User: The target is the Staphylococcus RNA polymerase sigma factor SigS: MAHQFIQLEKTFKAFQNSRSSHEQDRLFIDIVNHIQPKLFIKFKSYGIQNEDIEDLVQETLIRIYLALHTFDFSTDVPFEHYLNCIVRSMRNDFWRRKYIETDKHDSIINDYVIDYKLNQSSKYIEDICMIKEKRELLASSLTVLSRFERNVAELLMSDYTPSEIAKQLGIKDKVVYNSIQRCKMKMKYYLLKRLY

The starting binder is this nanobody: QVQLQESGGGLVQAGGSLRLSCAASGSISSLDVMGWYRQAPGKQRELVAVILGSYPIYADSVKGRFTISRDNAKNTVYLQMDSLRPEDTAVYYCNAYSAENPDIEYWGQGTQVTVSS

Predicted starting complex, target first:
Amino acid sequence: MAHQFIQLEKTFKAFQNSRSSHEQDRLFIDIVNHIQPKLFIKFKSYGIQNEDIEDLVQETLIRIYLALHTFDFSTDVPFEHYLNCIVRSMRNDFWRRKYIETDKHDSIINDYVIDYKLNQSSKYIEDICMIKEKRELLASSLTVLSRFERNVAELLMSDYTPSEIAKQLGIKDKVVYNSIQRCKMKMKYYLLKRLY
Amino acid sequence: QVQLQESGGGLVQAGGSLRLSCAASGSISSLDVMGWYRQAPGKQRELVAVILGSYPIYADSVKGRFTISRDNAKNTVYLQMDSLRPEDTAVYYCNAYSAENPDIEYWGQGTQVTVSS
């Protein structure tokens, strides 16, 4: 598992640094063979029906292909985490379109998180300006969290699962889940207060 | 600025074939993704086929019947449509992206394909 993970990151870098279109194409085929089954499983785990998953996987591969050309590998953030942001963006867009609006009533935090992630994947200039304003408001809402809660929230926004957060912070899963609940409540209160 | 020009649409009987072409022109550094979407009346636009470098992607509904190909020297993408069905009736749109500006979507004006039973 971990070694396959490191090997895939080398392939992502090699794609960007390839010297010929033939080598780039070969590397992309290898990437698709590895990623496509994972994408299918991930979208299925979100409760999306098989008939819709294929379209999402295809659109996601297009976004991954474009991102592989320009991704900044000089940072400490692996491409796989950016890929997870793309996947979550595609899921959120799917649900938004499928149900006309996001409806779970008061989903204000989800809307700001979605917009934050969309900014990471680059959008039209007008969308980027709107997302930037919402991103700044979301960032301000993090100030009402404790240092521990803020670390958890920032890892969630980087698409870490609660189990991954627990492992990275060296704590029990239950502590992470309790922290997430508190984060959501504090941030929701802050964001709602700012609307009025 | 990039312009996409579709050609090859028309009326065809079920079971027939058509070949769509889309030529890109204008200020082009590189079009890394090219492909075809379609929109039938009253439906949402849907992916038909896209080519990523030389890697093709097809909607399930057209696999085995449609073939996408690309001539990089001419910045032209083709869609060979065989075994056409009335359900394939739609406006077919050419689409492209450059990795240099991936947020910019390039679209053609569309070409009508009508498949009669």

Where do they meet?

Expert: On a helical surface of SigS. The nanobody's CDR2 lies across target Phe28, Ile29, Val32, Ile62 and Tyr65, and also reaches the polar Asp25 and Gln58. CDR1 meets target Tyr65 and Leu66, while CDR3 meets Leu66 and His69. Numbering is sequential along each chain, with no antibody scheme. All structures and outcomes here are computed predictions, with no binding measurements behind them. Each round is compared with the reference, the best design up to that point.

User: What does Leu52→Gly/Ser54→Asp do?

Expert: In CDR2, Leu52 rests against target Phe28, Ile62 and Tyr65, and Ser54 hydrogen-bonds to target Asp25 through both backbone and side chain. The pair is predicted to be severely damaging, and no reliable binding mode emerges. Lost hydrophobic contact and repulsion from Asp25 could each contribute.

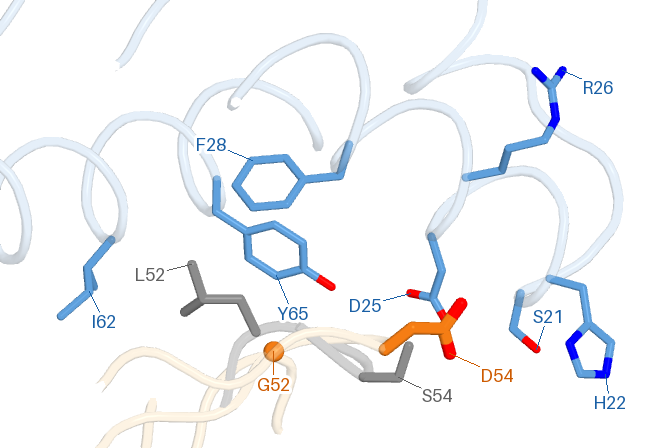
Leu52→Gly/Ser54→Asp overlaid on the reference pose, with old side chains gray, new ones orange, and target residues including Asp25, Phe28, Ile62 and Tyr65 blue. These views use one predicted model apiece and draw its polar contacts as dashes; the text counts only contacts that most of the models share.

User: And Gly53→Ser/Ile57→Met?

Expert: Both are in CDR2, where Gly53 makes a backbone hydrogen bond to target Tyr65 and Ile57 leans on target Gln58. The variant comes out far behind in the prediction. Ser53 keeps that bond and adds one to target Asp25, while Met57 shifts to target Leu61 and Ile62. Binder Val33 gains contact with Ile62 as Leu52 loses it, so disturbed packing may outweigh the extra bond.

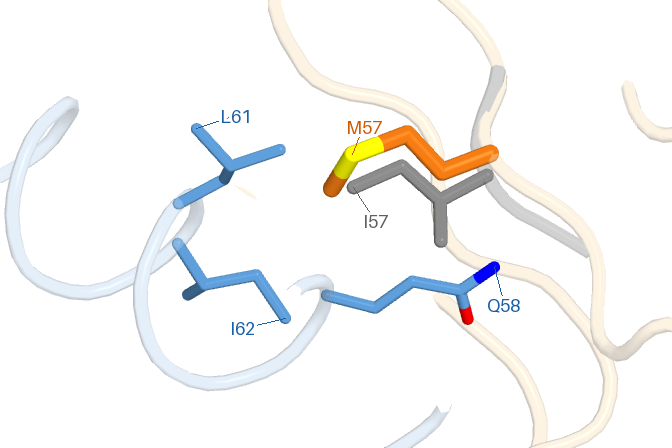
Ile57→Met with target Gln58, Leu61 and Ile62.

User: What about Leu52→Ile?

Expert: Leu52 sits among target Phe28, Ile62 and Tyr65. The swap is predicted to be strongly damaging, leaving the nanobody's placement uncertain. Isoleucine matches leucine in size but branches nearer the backbone, which suggests that shape matters here as well as hydrophobicity.

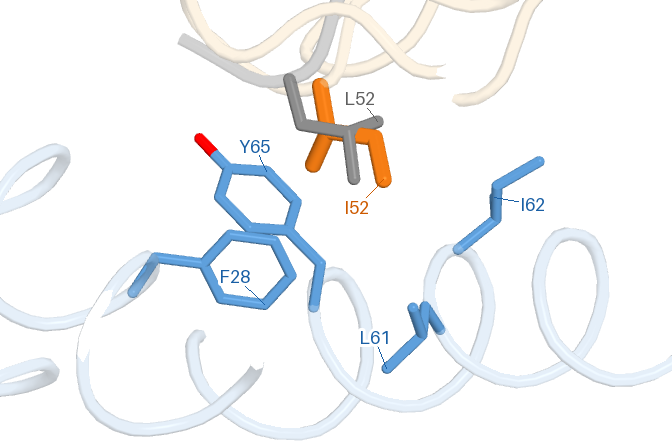
Leu52→Ile with target Phe28, Leu61, Ile62 and Tyr65.

User: How does Tyr97→Leu fare?

Expert: Tyr97, in CDR3, lies against target Leu66. This variant comes out ahead in the prediction and becomes the reference. Leu97 keeps the Leu66 contact, although binder Pro102 loses its packing there. A smaller aliphatic side chain may fit the target leucine more comfortably, but the contacts alone don't explain the gain.

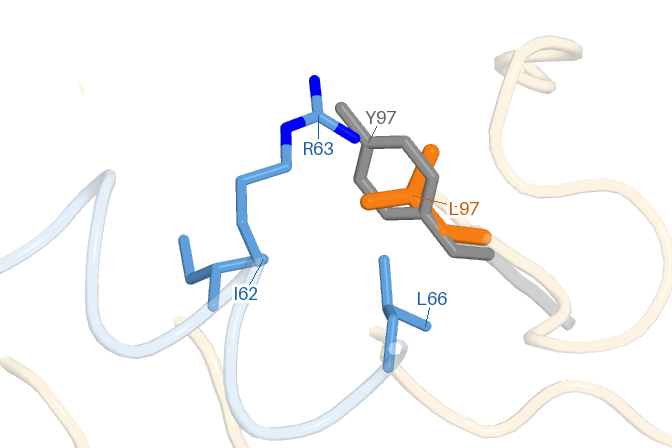
Tyr97→Leu with target Ile62, Arg63 and Leu66.

User: What happens with Leu52→Val/Tyr55→Glu?

Expert: Leu52 contacts target Phe28, Ile62 and Tyr65, and its CDR2 neighbour Tyr55 covers target Phe28 and Val32. The prediction puts the pair far behind, with no dependable pose. Valine has less reach and glutamate brings charge to a nonpolar patch, so either could be responsible.

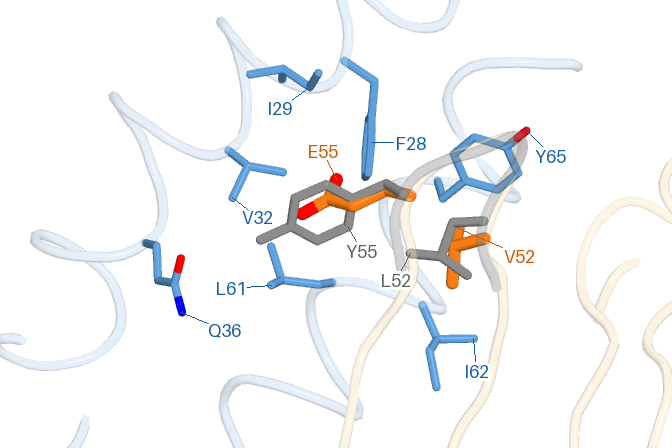
Leu52→Val/Tyr55→Glu overlaid on the reference pose, with target Phe28, Val32, Ile62 and Tyr65.

User: And Gly53→Phe/Leu97→Val?

Expert: The Gly53 backbone bonds to target Tyr65, and Leu97 touches target Leu66. Together the swaps are predicted to be very damaging, and the complex cannot be modelled with confidence. The ring may crowd CDR2, or valine may fall short of Leu66.

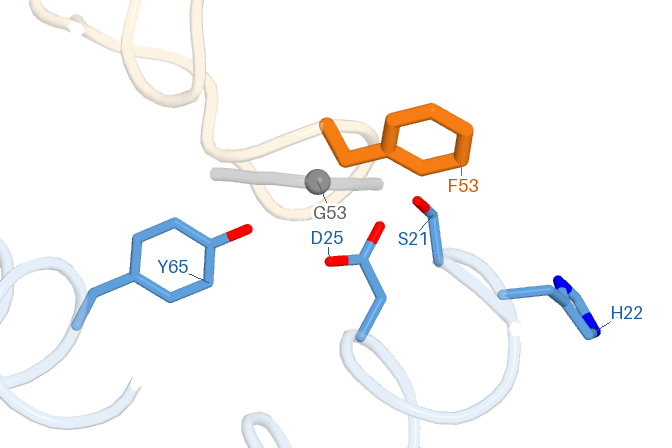
Gly53→Phe with target Ser21, His22, Asp25 and Tyr65.

User: What does Ala99→Gly do?

Expert: Ala99, in CDR3, nestles against target Leu66 and His69. The variant comes out far behind in the prediction. Gly99 only grazes target Leu66 and Thr70. Alanine's methyl group probably fills a small space, and glycine may also loosen the loop.

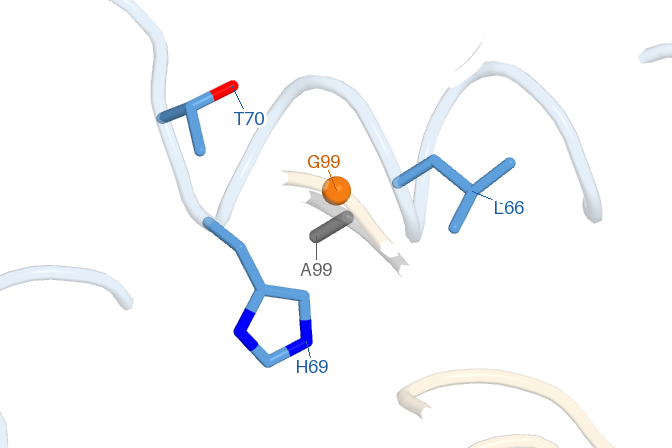
Ala99→Gly with target Leu66, His69 and Thr70.

User: How about Gly53→Asp/Glu100→Arg?

Expert: Gly53 has its backbone bond to target Tyr65, whereas Glu100 in CDR3 has no lasting target contact. This round is predicted to be heavily damaging and yields no trustworthy pose. Asp53 might repel target Asp25, though an effect of the CDR3 charge reversal can't be excluded.

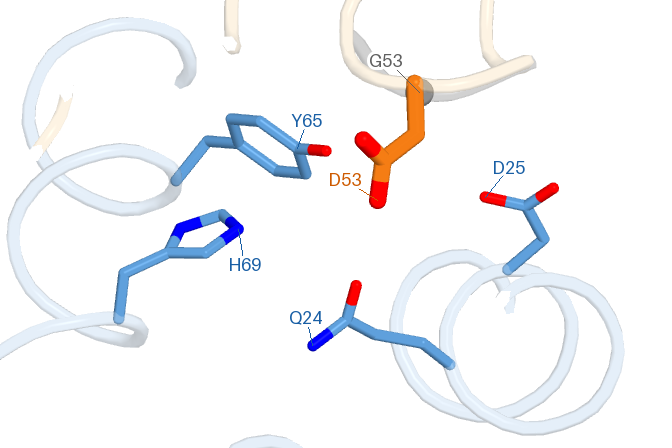
Gly53→Asp overlaid on the reference pose, with target Gln24, Asp25, Tyr65 and His69.

User: And Tyr55→Leu/Ala99→Pro?

Expert: Tyr55 covers target Phe28 and Val32, while Ala99 meets target Leu66 and His69. The pair falls far behind in the prediction, with the binding mode unresolved. Leucine lacks tyrosine's flat ring and proline restricts the backbone, and either might spoil the fit.

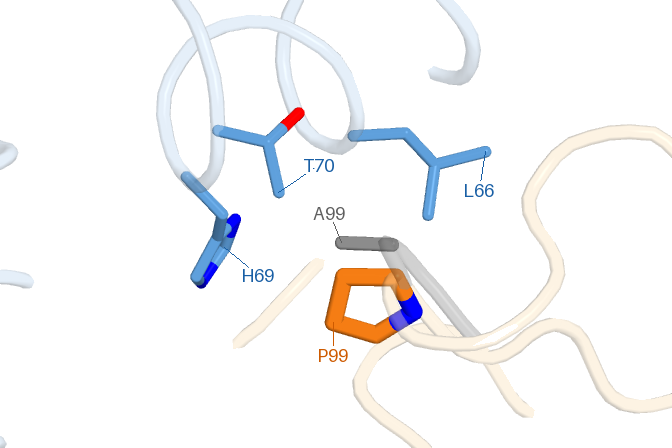
Ala99→Pro overlaid on the reference pose, with target Leu66, His69 and Thr70.

User: What comes of Ala59→Ser/Pro102→Phe?

Expert: Ala59 in CDR2 just brushes target Gln58, and Pro102 in CDR3 skims target Arg63 and Leu66. The combination is predicted to be strongly damaging. Ser59 lightly touches target Asp55 and Gln58, and Phe102 settles against Leu66. These contacts don't account for the loss; perhaps proline helps shape CDR3.

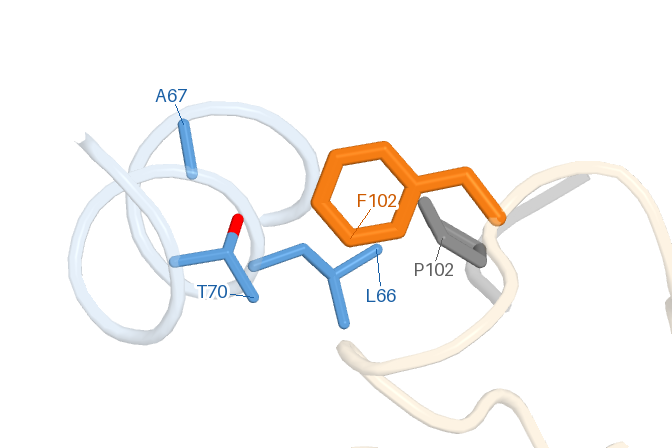
Pro102→Phe with target Leu66, Ala67 and Thr70.

User: What about Ser54→Gly/Ala99→Val?

Expert: Ser54 hydrogen-bonds to target Asp25, and Ala99 sits against target Leu66 and His69. This design comes out far behind in the prediction. Gly54 keeps the backbone bond, while Val99 holds His69 but not Leu66. Binder Leu97 also loses Leu66, and binder Tyr58 loses its backbone bond to target Gln58. Valine's bulk may displace the nanobody, but this round doesn't separate the swaps.

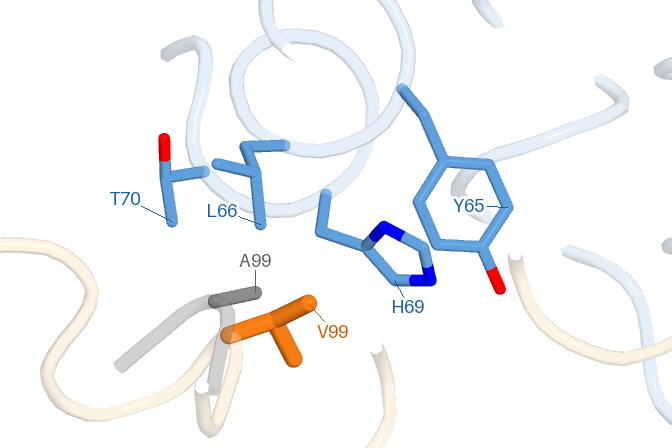
Ala99→Val with target Tyr65, Leu66, His69 and Thr70.

User: And Tyr55→Asp?

Expert: Tyr55 lies over target Phe28 and Val32. Replacing it is predicted to be severely damaging, and no convincing pose remains. A short, charged side chain probably cannot cover this hydrophobic patch and is costly to bury there.

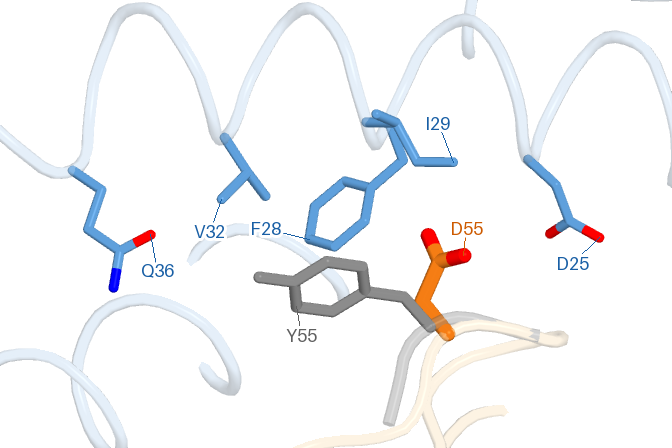
Tyr55→Asp overlaid on the reference pose, with target Asp25, Phe28, Ile29 and Val32.

User: How does Gly53→Glu do?

Expert: Gly53 bonds through its backbone to target Tyr65. The prediction leaves this variant far behind, without a reliable placement. Repulsion from target Asp25 is plausible. However, the serine and phenylalanine variants also lost, albeit alongside other swaps, so limited room or a backbone shape that favors glycine could be the broader reason.

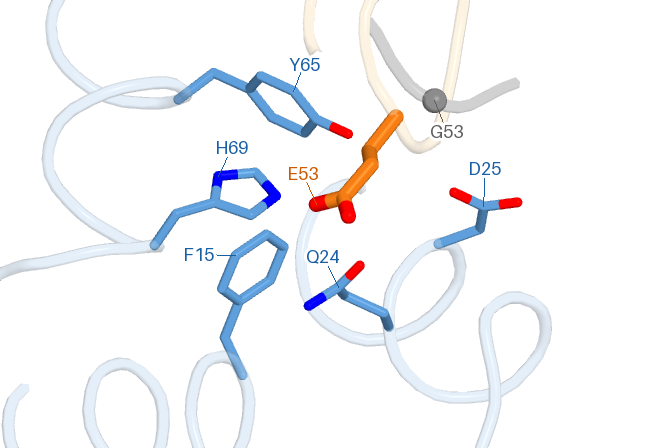
Gly53→Glu overlaid on the reference pose, with target Gln24, Asp25, Tyr65 and His69.

User: What about Leu31→Ile/Ser54→Gly?

Expert: Leu31 in CDR1 has no persistent target contact, and Ser54 bonds to target Asp25 through backbone and side chain. The pair is predicted to be advantageous, and both swaps join Leu97 in the reference. Ile31 likewise makes no lasting contact, and Gly54 keeps only the backbone bond, so no new contact explains the gain. Either swap might help its loop adopt a suitable shape. Gly54's presence here also points to Val99 as the likelier problem in the earlier pairing.

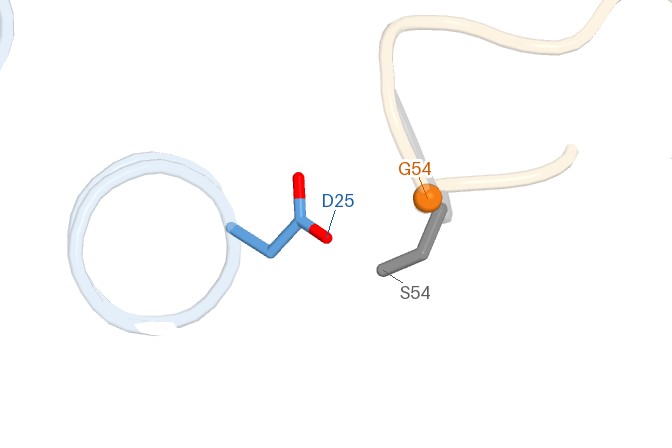
Ser54→Gly with target Asp25.

User: And Leu52→Asp/Tyr55→Val?

Expert: Leu52 touches target Phe28, Ile62 and Tyr65, and Tyr55 now spans target Phe28, Ile29 and Val32. The variant comes out far behind in the prediction, its pose uncertain. Burying a charge and removing a ring probably both work against this nonpolar surface.

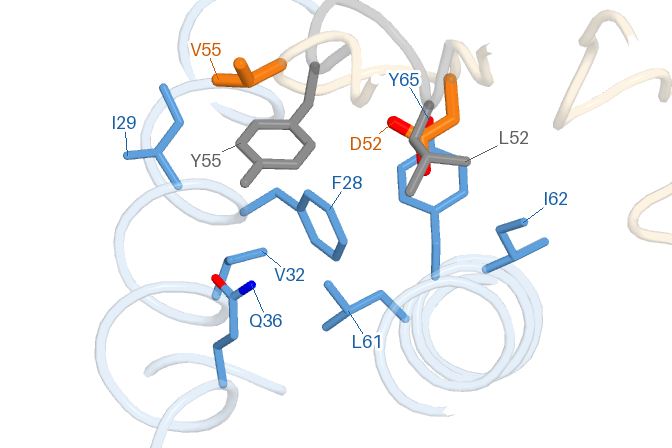
Leu52→Asp/Tyr55→Val overlaid on the reference pose, with target Phe28, Ile29, Val32, Ile62 and Tyr65.

User: What does Asp32→Pro do?

Expert: Asp32, in CDR1, makes only glancing contact with target Tyr65, Leu66 and His69. The swap is predicted to be tolerated, coming out about level, so the reference keeps Asp32. Pro32 fits more closely against those residues, but binder Ala99 loses Leu66. The gain and loss may cancel.

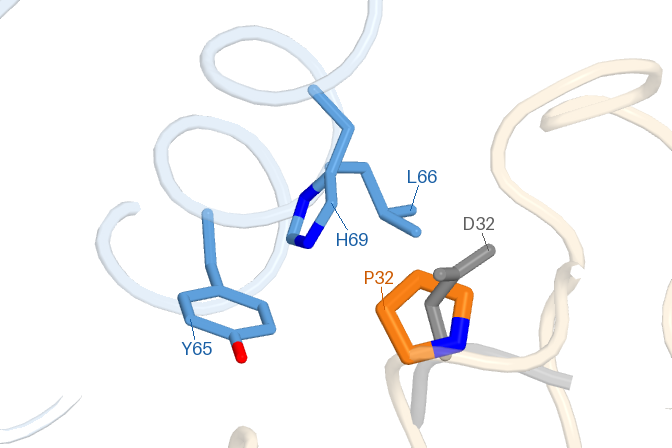
Asp32→Pro with target Tyr65, Leu66 and His69.

User: How about Leu97→Asn?

Expert: Leu97 rests on target Leu66. This variant comes out behind in the prediction. Asn97 still reaches Leu66, but a polar amide is probably a poorer partner than leucine for that hydrocarbon side chain.

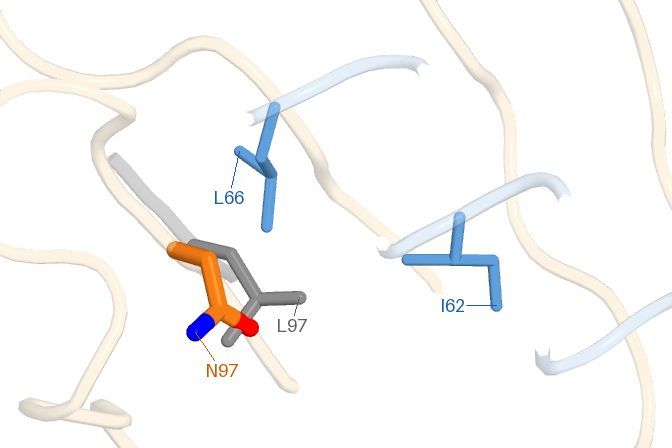
Leu97→Asn with target Ile62 and Leu66.

User: And Leu52→Pro/Gly54→Thr?

Expert: Leu52 sits against target Phe28, Ile62 and Tyr65, and the Gly54 backbone bonds to target Asp25. The pair is predicted to be highly damaging, with no credible binding mode. Proline may distort CDR2 while giving up leucine's packing, and threonine may strain the loop.

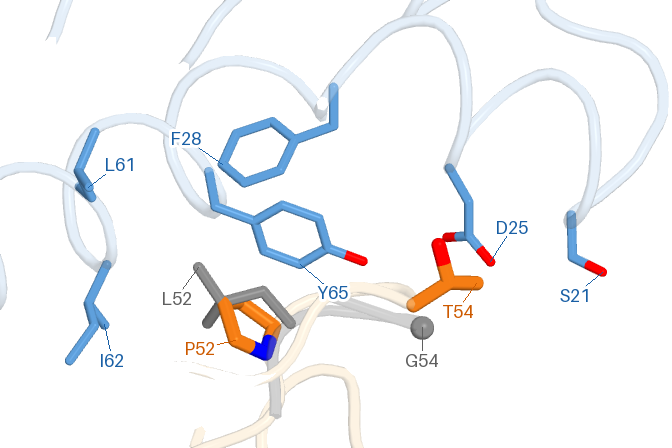
Leu52→Pro/Gly54→Thr overlaid on the reference pose, with target Asp25, Phe28, Ile62 and Tyr65.

User: Which design is best overall?

Expert: The one carrying Leu31→Ile/Ser54→Gly/Tyr97→Leu: QVQLQESGGGLVQAGGSLRLSCAASGSISSIDVMGWYRQAPGKQRELVAVILGGYPIYADSVKGRFTISRDNAKNTVYLQMDSLRPEDTAVYYCNALSAENPDIEYWGQGTQVTVSS

It comes out far ahead of the starting nanobody in the prediction, and its interface is modelled with confidence.

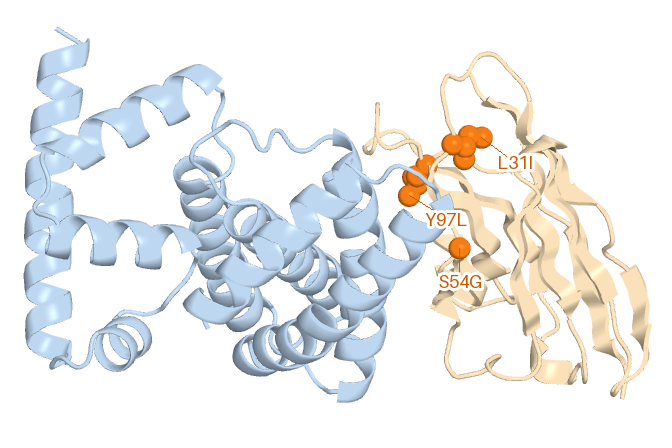
The whole final complex, with the target pale blue, the binder pale orange and side chains that differ from the start as orange spheres.

User: What does this target want from a binder?

Expert: The predictions favor a closely fitted hydrophobic CDR2, with Leu52 against target Phe28, Ile62 and Tyr65, and the Tyr55 ring over target Phe28, Ile29 and Val32. Binder Val33 and Val50 add packing around target Ile62, though neither is varied. Backbone hydrogen bonds surround this patch, from binder Gly53, Gly54 and Tyr58 to target Tyr65, Asp25 and Gln58 respectively. Glycine is favored at 53, and at 54 when paired with Ile31.

In CDR3, the predictions prefer leucine to tyrosine or asparagine at 97, beside target Leu66, and a small alanine at 99, against target Leu66 and His69. In the best design, target Arg63 also takes a backbone hydrogen bond from binder Pro102 and forms a salt bridge with binder Glu105. Binder Asp60 remains near the like-charged target Glu54, a possible liability that no round tests.

The clearest things to avoid, from single swaps, are isoleucine at binder position 52, acidic side chains at 53 or 55, and glycine at 99. Paired swaps also caution against shortening Leu52 or enlarging Gly53 or Ala99. Extra contacts alone do not put a design ahead: the predictions favor side chains whose shape preserves the packing around them.